The target was Cmr5, a bacterial protein of the type III-B CRISPR system. Its site was a mostly helical surface, where nonpolar side chains lay among polar residues and short loops.

The target sequence: MTHPTLEQQRAQNAWDVSANYDKELVNIAKGLPALIMNSGLMQVLAFCHDKGGKHEKVATDLRQWLSTRRIGELNNADFNAVMQALLNAKPHDYQRINAEAFAWLKWLRQMAAARVKQ

The binder, a nanobody numbered sequentially along its chain, started as: QVQLVETGGGLVQPGGSLRLSCTASGFTVRTSFMNWVRQAPGKGLEWLSGILGKRGWTYYADSVKGRFTISRDNAKNTLYLQMNSLQPDDTAVYFCAKPKAGFFSVHQLSEGNFYWGQGTQVTVSS

In silico complex, binder last:
């Protein structure tokens, strides 16, 4: 008996959270990796939170996934808790959180796009 | 060209207050993660406070929470640090700083990934 791999867990979570994504949510999800690369995870999460609506929906789904990974102090999906955890993260943990965000967003983009085409 | 210029430092008695300013040029303060950092004599860099986002989300190190307030004037492209209840161990050179790229950690302040001002001296002494 084997437990699902981390990639399988990422894919399953992305499939589950994207069940009701519409075209706009898919477009937001597709754009997040470039924004994070250019502006950083903290700025992107703050941007989405301030904008609200569908941006905050996608950002909330990302924060919820990241919180399940329990890297550093990141164990709570609340916006303020995630921002504090990122601020306090040691470089190695910050890099792991960034990598996790990109790995999960890869699956989210694929899974969300599959939902809208149906 | 990115420039950061700190002003407002000086000599103050224990319990006193100072307001530091950081005038920025070459970028927009409102859309940047802006920070205050200090270096006490013979010590490493200590992150104090940061502000980011459209709404101005603020963060504080435990050592200054409740005594220091970060703020900004987006129209003047200026960052502020209001320092109250100053004590001798607050004596330091104070810098404003901004990350060059989208990665920031309070544990990487000595990395070459930040734009820094020249700093302003704050001395708290009787």
């Amino acid at each position: 008996m084997t437990h699902p791999t981390l990639e399988q867990q990422r894919a399953q979570n992305a499939w589950d959270v994207s069940a009701n994504y519409d075209k706009e949510l898919v477009n937001i999800a597709k754009g997040l990796p470039a924004l994070i690369m250019n502006s950083g995870l903290m700025q992107v999460l703050a941007f989405c939170h301030d904008k609200g609506g569908k941006h905050e929906k996608v950002a909330t789904d990302l924060r919820q996934w990241l919180s399940t990974r329990r890297i550093g102090e990141l164990n709570n999906a609340d916006f303020n808790a995630v921002m504090q955890a990122l601020l306090n993260a040691k470089p190695h943990d910050y890099q792991r959180i960034n990598a996790e965000a990109f790995a999960w967003l890869k699956w989210l983009r694929q899974m969300a796009a599959a939902r809208v085409k149906q | 060209q990115v420039q950061l210029v700190e002003t407002g430092g000086g000599l103050v008695q224990p319990g006193g207050s100072l307001r530091l300013s950081c005038t920025a040029s070459g970028f927009t303060v409102r859309t940047s993660f802006m920070n205050w950092v200090r270096q006490a004599p013979g010590k490493g860099l200590e992150w104090l406070s940061g502000i980011l986002g459209k709404r101005g989300w603020t963060y504080y190190a435990d050592s200054v929470k409740g005594r220091f307030t970060i703020s900004r004037d987006n129209a003047k492209n200026t960052l502020y640090l209001q320092m109250n209840s100053l004590q001798p161990d607050d004596t330091a050179v104070y810098f404003c700083a901004k990350p060059k790229a989208g990665f920031f950690s309070v544990h990487q302040l000595s990395e070459g990934n930040f734009y820094w001002g020249q700093g302003t001296q704050v001395t708290v002494s009787s």

Every structure and outcome here was a computer model's view of the interface, and none came from an experiment. At the start, the binder's CDR2 loop lay against target Met42, Asp50 and Met83, while CDR3 covered the stretch from Leu87 to Tyr94. Each variant was compared with the working design, the best so far.

The first variant changed binder leucine 52 to isoleucine, arginine 55 to lysine and glutamine 108 to methionine. Leu52 had touched target Met42, Gln43, Ala46 and Met83; Arg55 had formed a salt bridge with Asp50; Gln108 had met Pro91. Predicted affinity was higher, and this became the working design. The salt bridge disappeared, their other contacts persisted, and binder Val106 gained a backbone hydrogen bond to target Leu87. Nonpolar surfaces may have fitted better, though no single replacement could be credited.

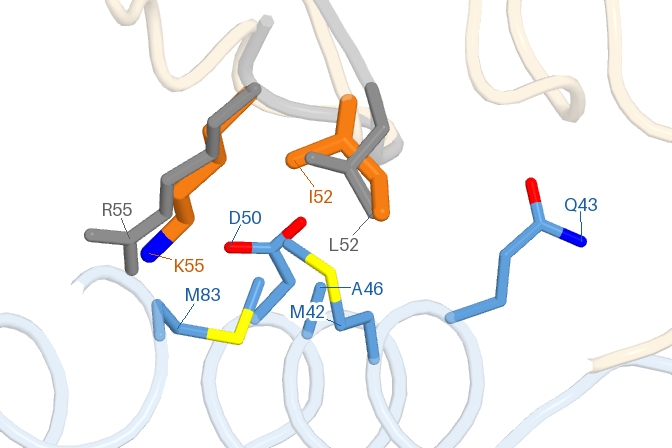
Leucine 52 to isoleucine and arginine 55 to lysine, old side chains gray and new orange, with target Met42, Asp50 and Met83 in blue. Throughout, dashed lines are the polar contacts of just the one model drawn; the text follows the consensus of the predictions, so the two can differ.

Next came lysine 100 to alanine and phenylalanine 103 to isoleucine. Lys100 had lacked a regular partner, while Phe103 had leaned on target Tyr94. Predicted affinity was about the same, so neither was kept. Ala100 stayed free and Ile103 still met Tyr94, suggesting that this contact needed no aromatic ring from the binder.

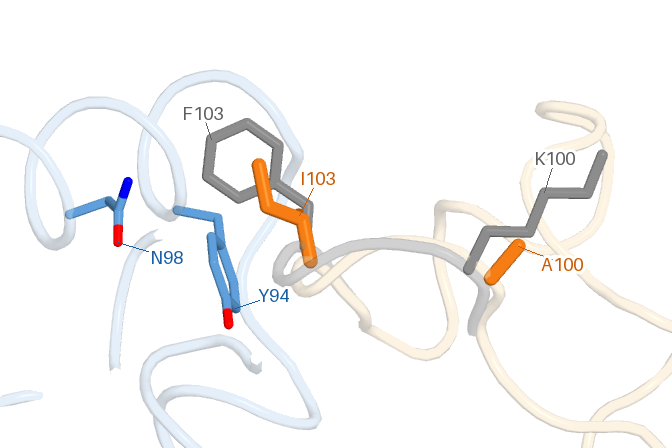
Phenylalanine 103 to isoleucine and lysine 100 to alanine, with target Tyr94 and Asn98.

Phenylalanine 33 to leucine was paired with lysine 55 to asparagine. Phe33 had rested against target Met42 and Leu87, and Lys55's backbone had bonded to Asp50. The pair was predicted to weaken binding and was dropped. Asn55 added a hydrogen bond to Asp50, while Leu33 traded the ring's packing for a backbone bond to target Gln43. The lost nonpolar contact probably outweighed the new bonds.

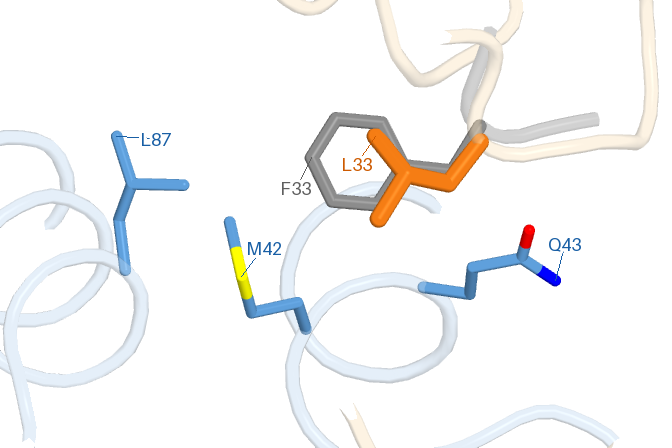
Phenylalanine 33 to leucine, beside target Met42, Gln43 and Leu87.

Another variant took phenylalanine 33 to tyrosine, phenylalanine 103 to glutamine and histidine 107 to aspartate. The phenylalanines had covered target Met42, Leu87 and Tyr94; His107 had touched Lys90 and bonded to Asn88's backbone. Predicted affinity was far lower, and the working design stood. The binder could not be placed reliably; adding polar groups at nonpolar contacts was one possible cause.

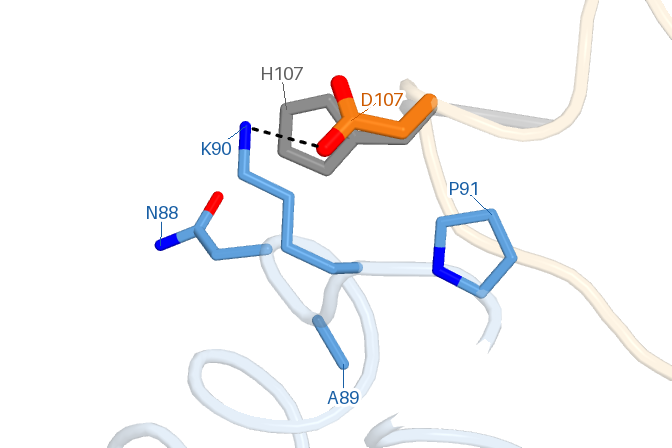
Histidine 107 to aspartate, near target Asn88, Lys90 and Pro91.

Phenylalanine 103 to isoleucine then returned, with phenylalanine 114 to leucine. Phe103 had touched target Tyr94, whereas Phe114 had made no lasting contact. This combination was predicted to strengthen binding, and both were carried forward. Ile103 kept Tyr94, Leu114 found no partner, and binder Ile52 lost target Ala46. These contacts did not explain the gain.

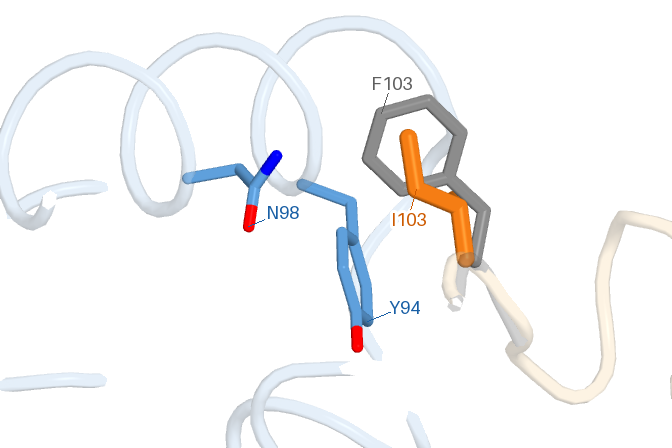
Phenylalanine 103 to isoleucine, with target Tyr94 and Asn98.

The following variant changed lysine 100 to alanine, glycine 102 to proline and valine 106 to arginine. Lys100 had remained unengaged, Gly102 had grazed the target around Ser39 and Tyr94, and Val106 had packed and bonded with Leu87. Predicted affinity was higher, and all three entered the working design. Ala100 stayed free, Pro102 reached target Met37 and Asn38, and Arg106 kept Leu87 while adding Asn88. Binder Tyr59 also gained a hydrogen bond to target Asn80, and binder His107 settled against Asn88. Proline may have stiffened the loop while arginine extended its reach.

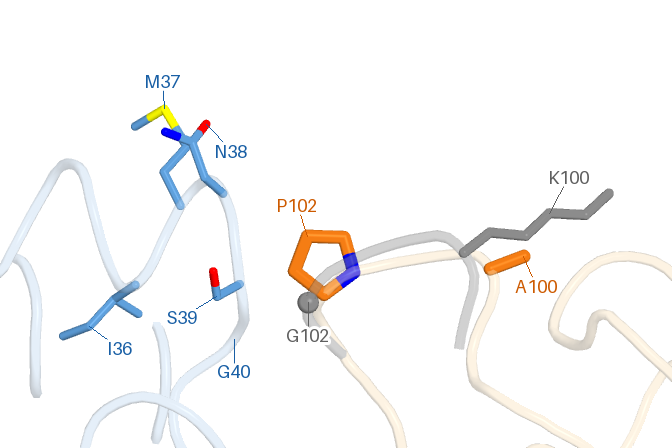
Glycine 102 to proline and lysine 100 to alanine, with target Ile36 through Gly40.

Then came lysine 55 to glutamate, proline 102 to tryptophan and histidine 107 to asparagine. Lys55 had contacted target Asp50; Pro102, Met37 and Asn38; and His107, Asn88 and Lys90. Together they were predicted to weaken binding greatly, and were discarded. No dependable complex emerged. Glutamate might have repelled Asp50, or tryptophan might have crowded the loop.

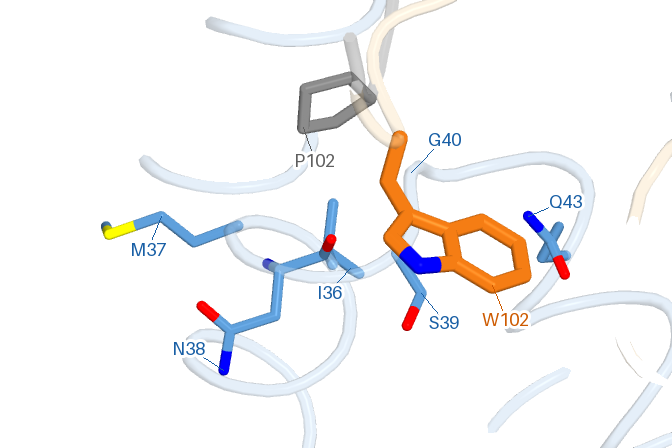
Proline 102 to tryptophan, overlaid on the working design's pose, near target Met37, Asn38 and Gln43.

Within CDR3, one variant combined proline 102 to methionine, serine 105 to valine and arginine 106 to proline. Pro102 had lain against target Met37 and Asn38, while Ser105 and Arg106 had bonded to the backbones of Ala89 and Leu87, respectively. Predicted affinity fell sharply, and nothing was kept. The new contacts were uncertain, but valine lacks a hydroxyl and proline a backbone NH, so both bonds may have suffered.

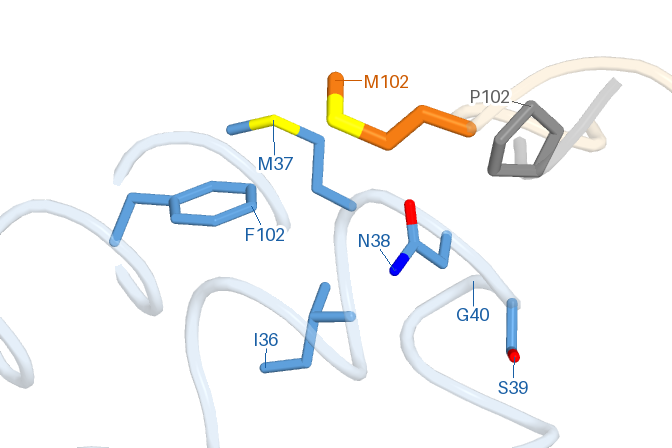
Binder proline 102 to methionine, with target Ile36 through Gly40.

Tyrosine 59 to asparagine was tried with phenylalanine 104 to valine and serine 105 to tryptophan. Tyr59 had spanned target Asn80, Met83, Gln84 and Leu87; Phe104 had brushed Met42, Leu86 and Tyr94; Ser105 had met Leu87 and Ala89. With much lower predicted affinity, the variant was set aside. Its placement was unresolved; perhaps asparagine covered too little, or tryptophan needed too much room.

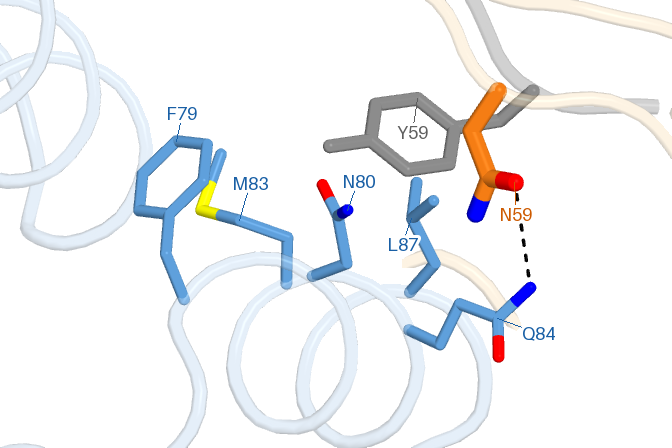
Tyrosine 59 to asparagine, facing target Asn80, Met83 and Leu87.

The next replacements were lysine 54 to histidine, tryptophan 57 to lysine and methionine 108 to glutamine. Lys54's backbone and Trp57 had bonded to target Asp50, Trp57 had also covered His49 and Phe79, and Met108 had touched Pro91 and Tyr94. Binding was predicted to weaken markedly, leaving the working design in place. No trustworthy arrangement appeared, though losing tryptophan's broad ring was a plausible cost.

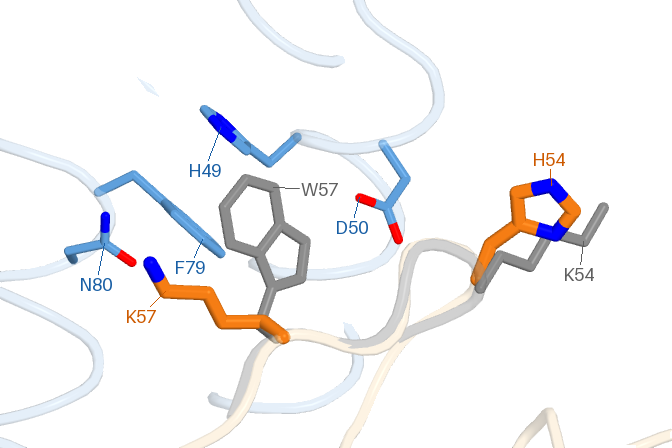
Tryptophan 57 to lysine and lysine 54 to histidine, overlaid on the working design's pose, with target His49, Asp50 and Phe79.

Phenylalanine 33 to arginine came with isoleucine 103 to valine and serine 105 to glycine. Phe33 had touched target Met42 and Gln43; Ile103, Tyr94; and Ser105, Leu87 and Ala89. Predicted affinity was far lower, so none was adopted. The contacts could not be read, but burying a charge beside Met42 or loosening CDR3 could have contributed.

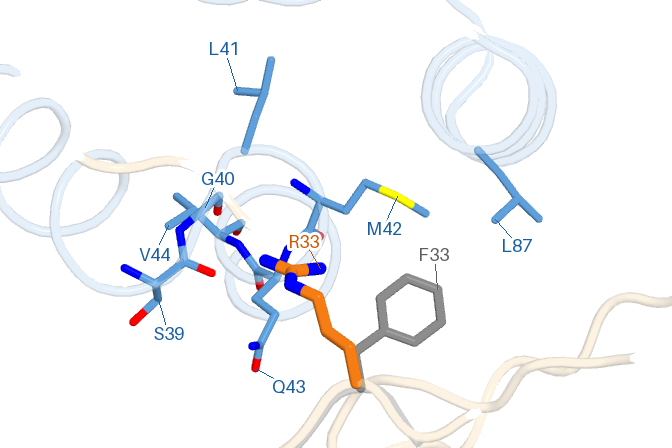
Phenylalanine 33 to arginine, superimposed on the working design's pose, near target Met42, Gln43 and Leu87.

A further variant carried phenylalanine 33 to tyrosine, serine 105 to aspartate and arginine 106 to lysine. Phe33 had met target Met42 and Gln43, while the other two had held Leu87 through Ala89. These were predicted to weaken binding substantially and were left behind. The geometry was uncertain; aspartate, unable to donate serine's hydrogen bond, may have suited the target backbone poorly.

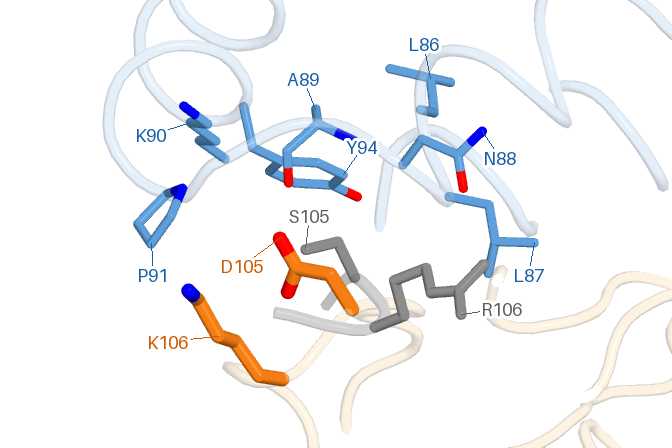
Serine 105 to aspartate and arginine 106 to lysine, along target Leu86 through Pro91.

Threonine 31 to tyrosine was combined with lysine 55 to tyrosine and tryptophan 57 to threonine. Thr31 had skimmed target Gln43, Lys55 had held Asp50, and Trp57 had engaged His49, Asp50 and Phe79. Predicted affinity dropped steeply, and the variant was rejected. Neither tyrosine found a steady partner, Thr57 only grazed target Asn80, and binder Phe33, Ile52 and Pro102 lost packing. Releasing the Asp50 region apparently unsettled the wider interface.

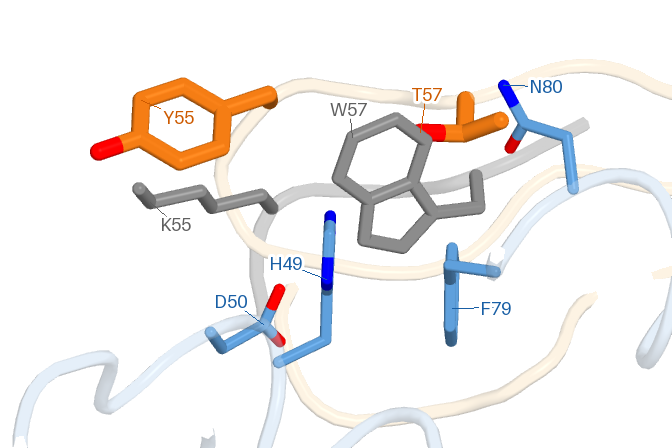
Tryptophan 57 to threonine and lysine 55 to tyrosine, with target His49, Asp50, Phe79 and Asn80.

Isoleucine 52 to serine accompanied arginine 106 to methionine. Ile52 had nestled among target Met42, Gln43, Ala46 and Met83, and Arg106 against Leu87 and Asn88. The prediction was for much weaker binding, and neither was retained. No reliable placement was found; a small polar serine may have left that largely nonpolar patch unfilled.

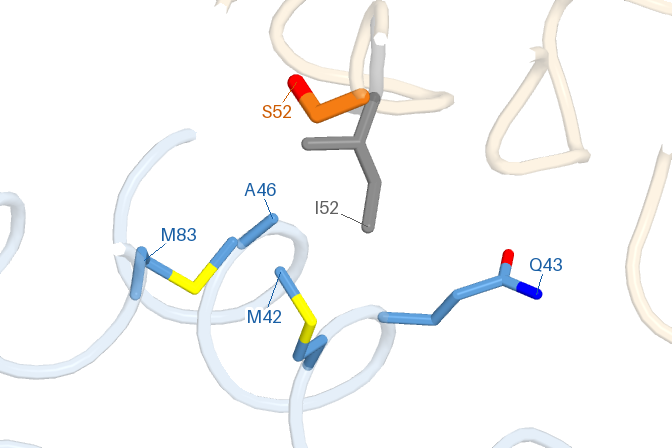
Isoleucine 52 to serine, overlaid on the working design's pose, among target Met42, Gln43, Ala46 and Met83.

Tyrosine 59 to asparagine was also paired with serine 105 to arginine. Both original residues had touched target Leu87, with Tyr59 bonding to Asn80 and Ser105 to Ala89. Predicted affinity was far lower, and the working design was unchanged. Without a dependable structure, lost ring packing and crowding at position 105 remained conjectures.

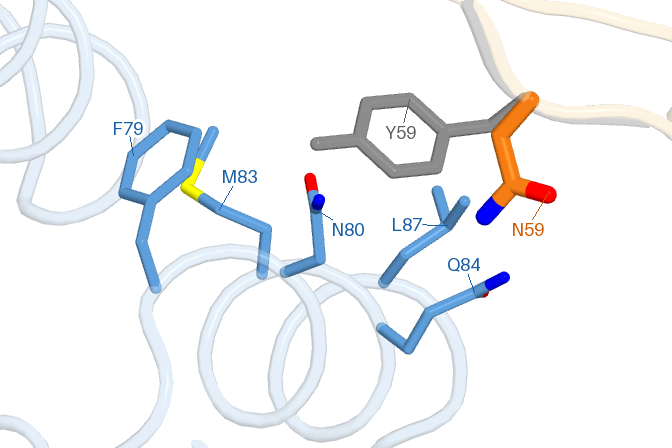
Tyrosine 59 to asparagine, superimposed on the working design's pose, beside target Asn80, Met83 and Leu87.

The best design overall thus carried Ile52, Lys55, Ala100, Pro102, Ile103, Arg106, Met108 and Leu114. Its interface was modelled with confidence, and its predicted affinity was far higher than at the start.

Its sequence: QVQLVETGGGLVQPGGSLRLSCTASGFTVRTSFMNWVRQAPGKGLEWLSGIIGKKGWTYYADSVKGRFTISRDNAKNTLYLQMNSLQPDDTAVYFCAKPAAPIFSRHMLSEGNLYWGQGTQVTVSS

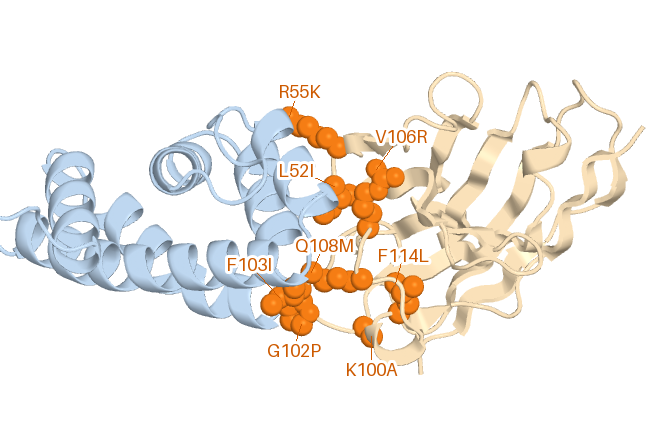
The final complex, target pale blue and binder pale orange, with side chains that differ from the start as orange spheres.

So what did this target want? The predictions favored substantial nonpolar side chains on its helices: binder Phe33 and Ile52 around target Met42, and rings that also hydrogen bond, Trp57 to target Asp50 and Tyr59 to Asn80. A salt bridge to Asp50 was dispensable. In CDR3, they favored proline at 102, nonpolar residues at 103 and 108 near target Tyr94, and a small serine at 105, which joined Arg106 and His107 in bonding to the target backbone from Leu87 to Ala89.

They disfavored variants that shrank the CDR2 rings, put polar or charged groups on nonpolar patches, or replaced Ser105. Because replacements always came in groups, each of these preferences remained an inference about its position.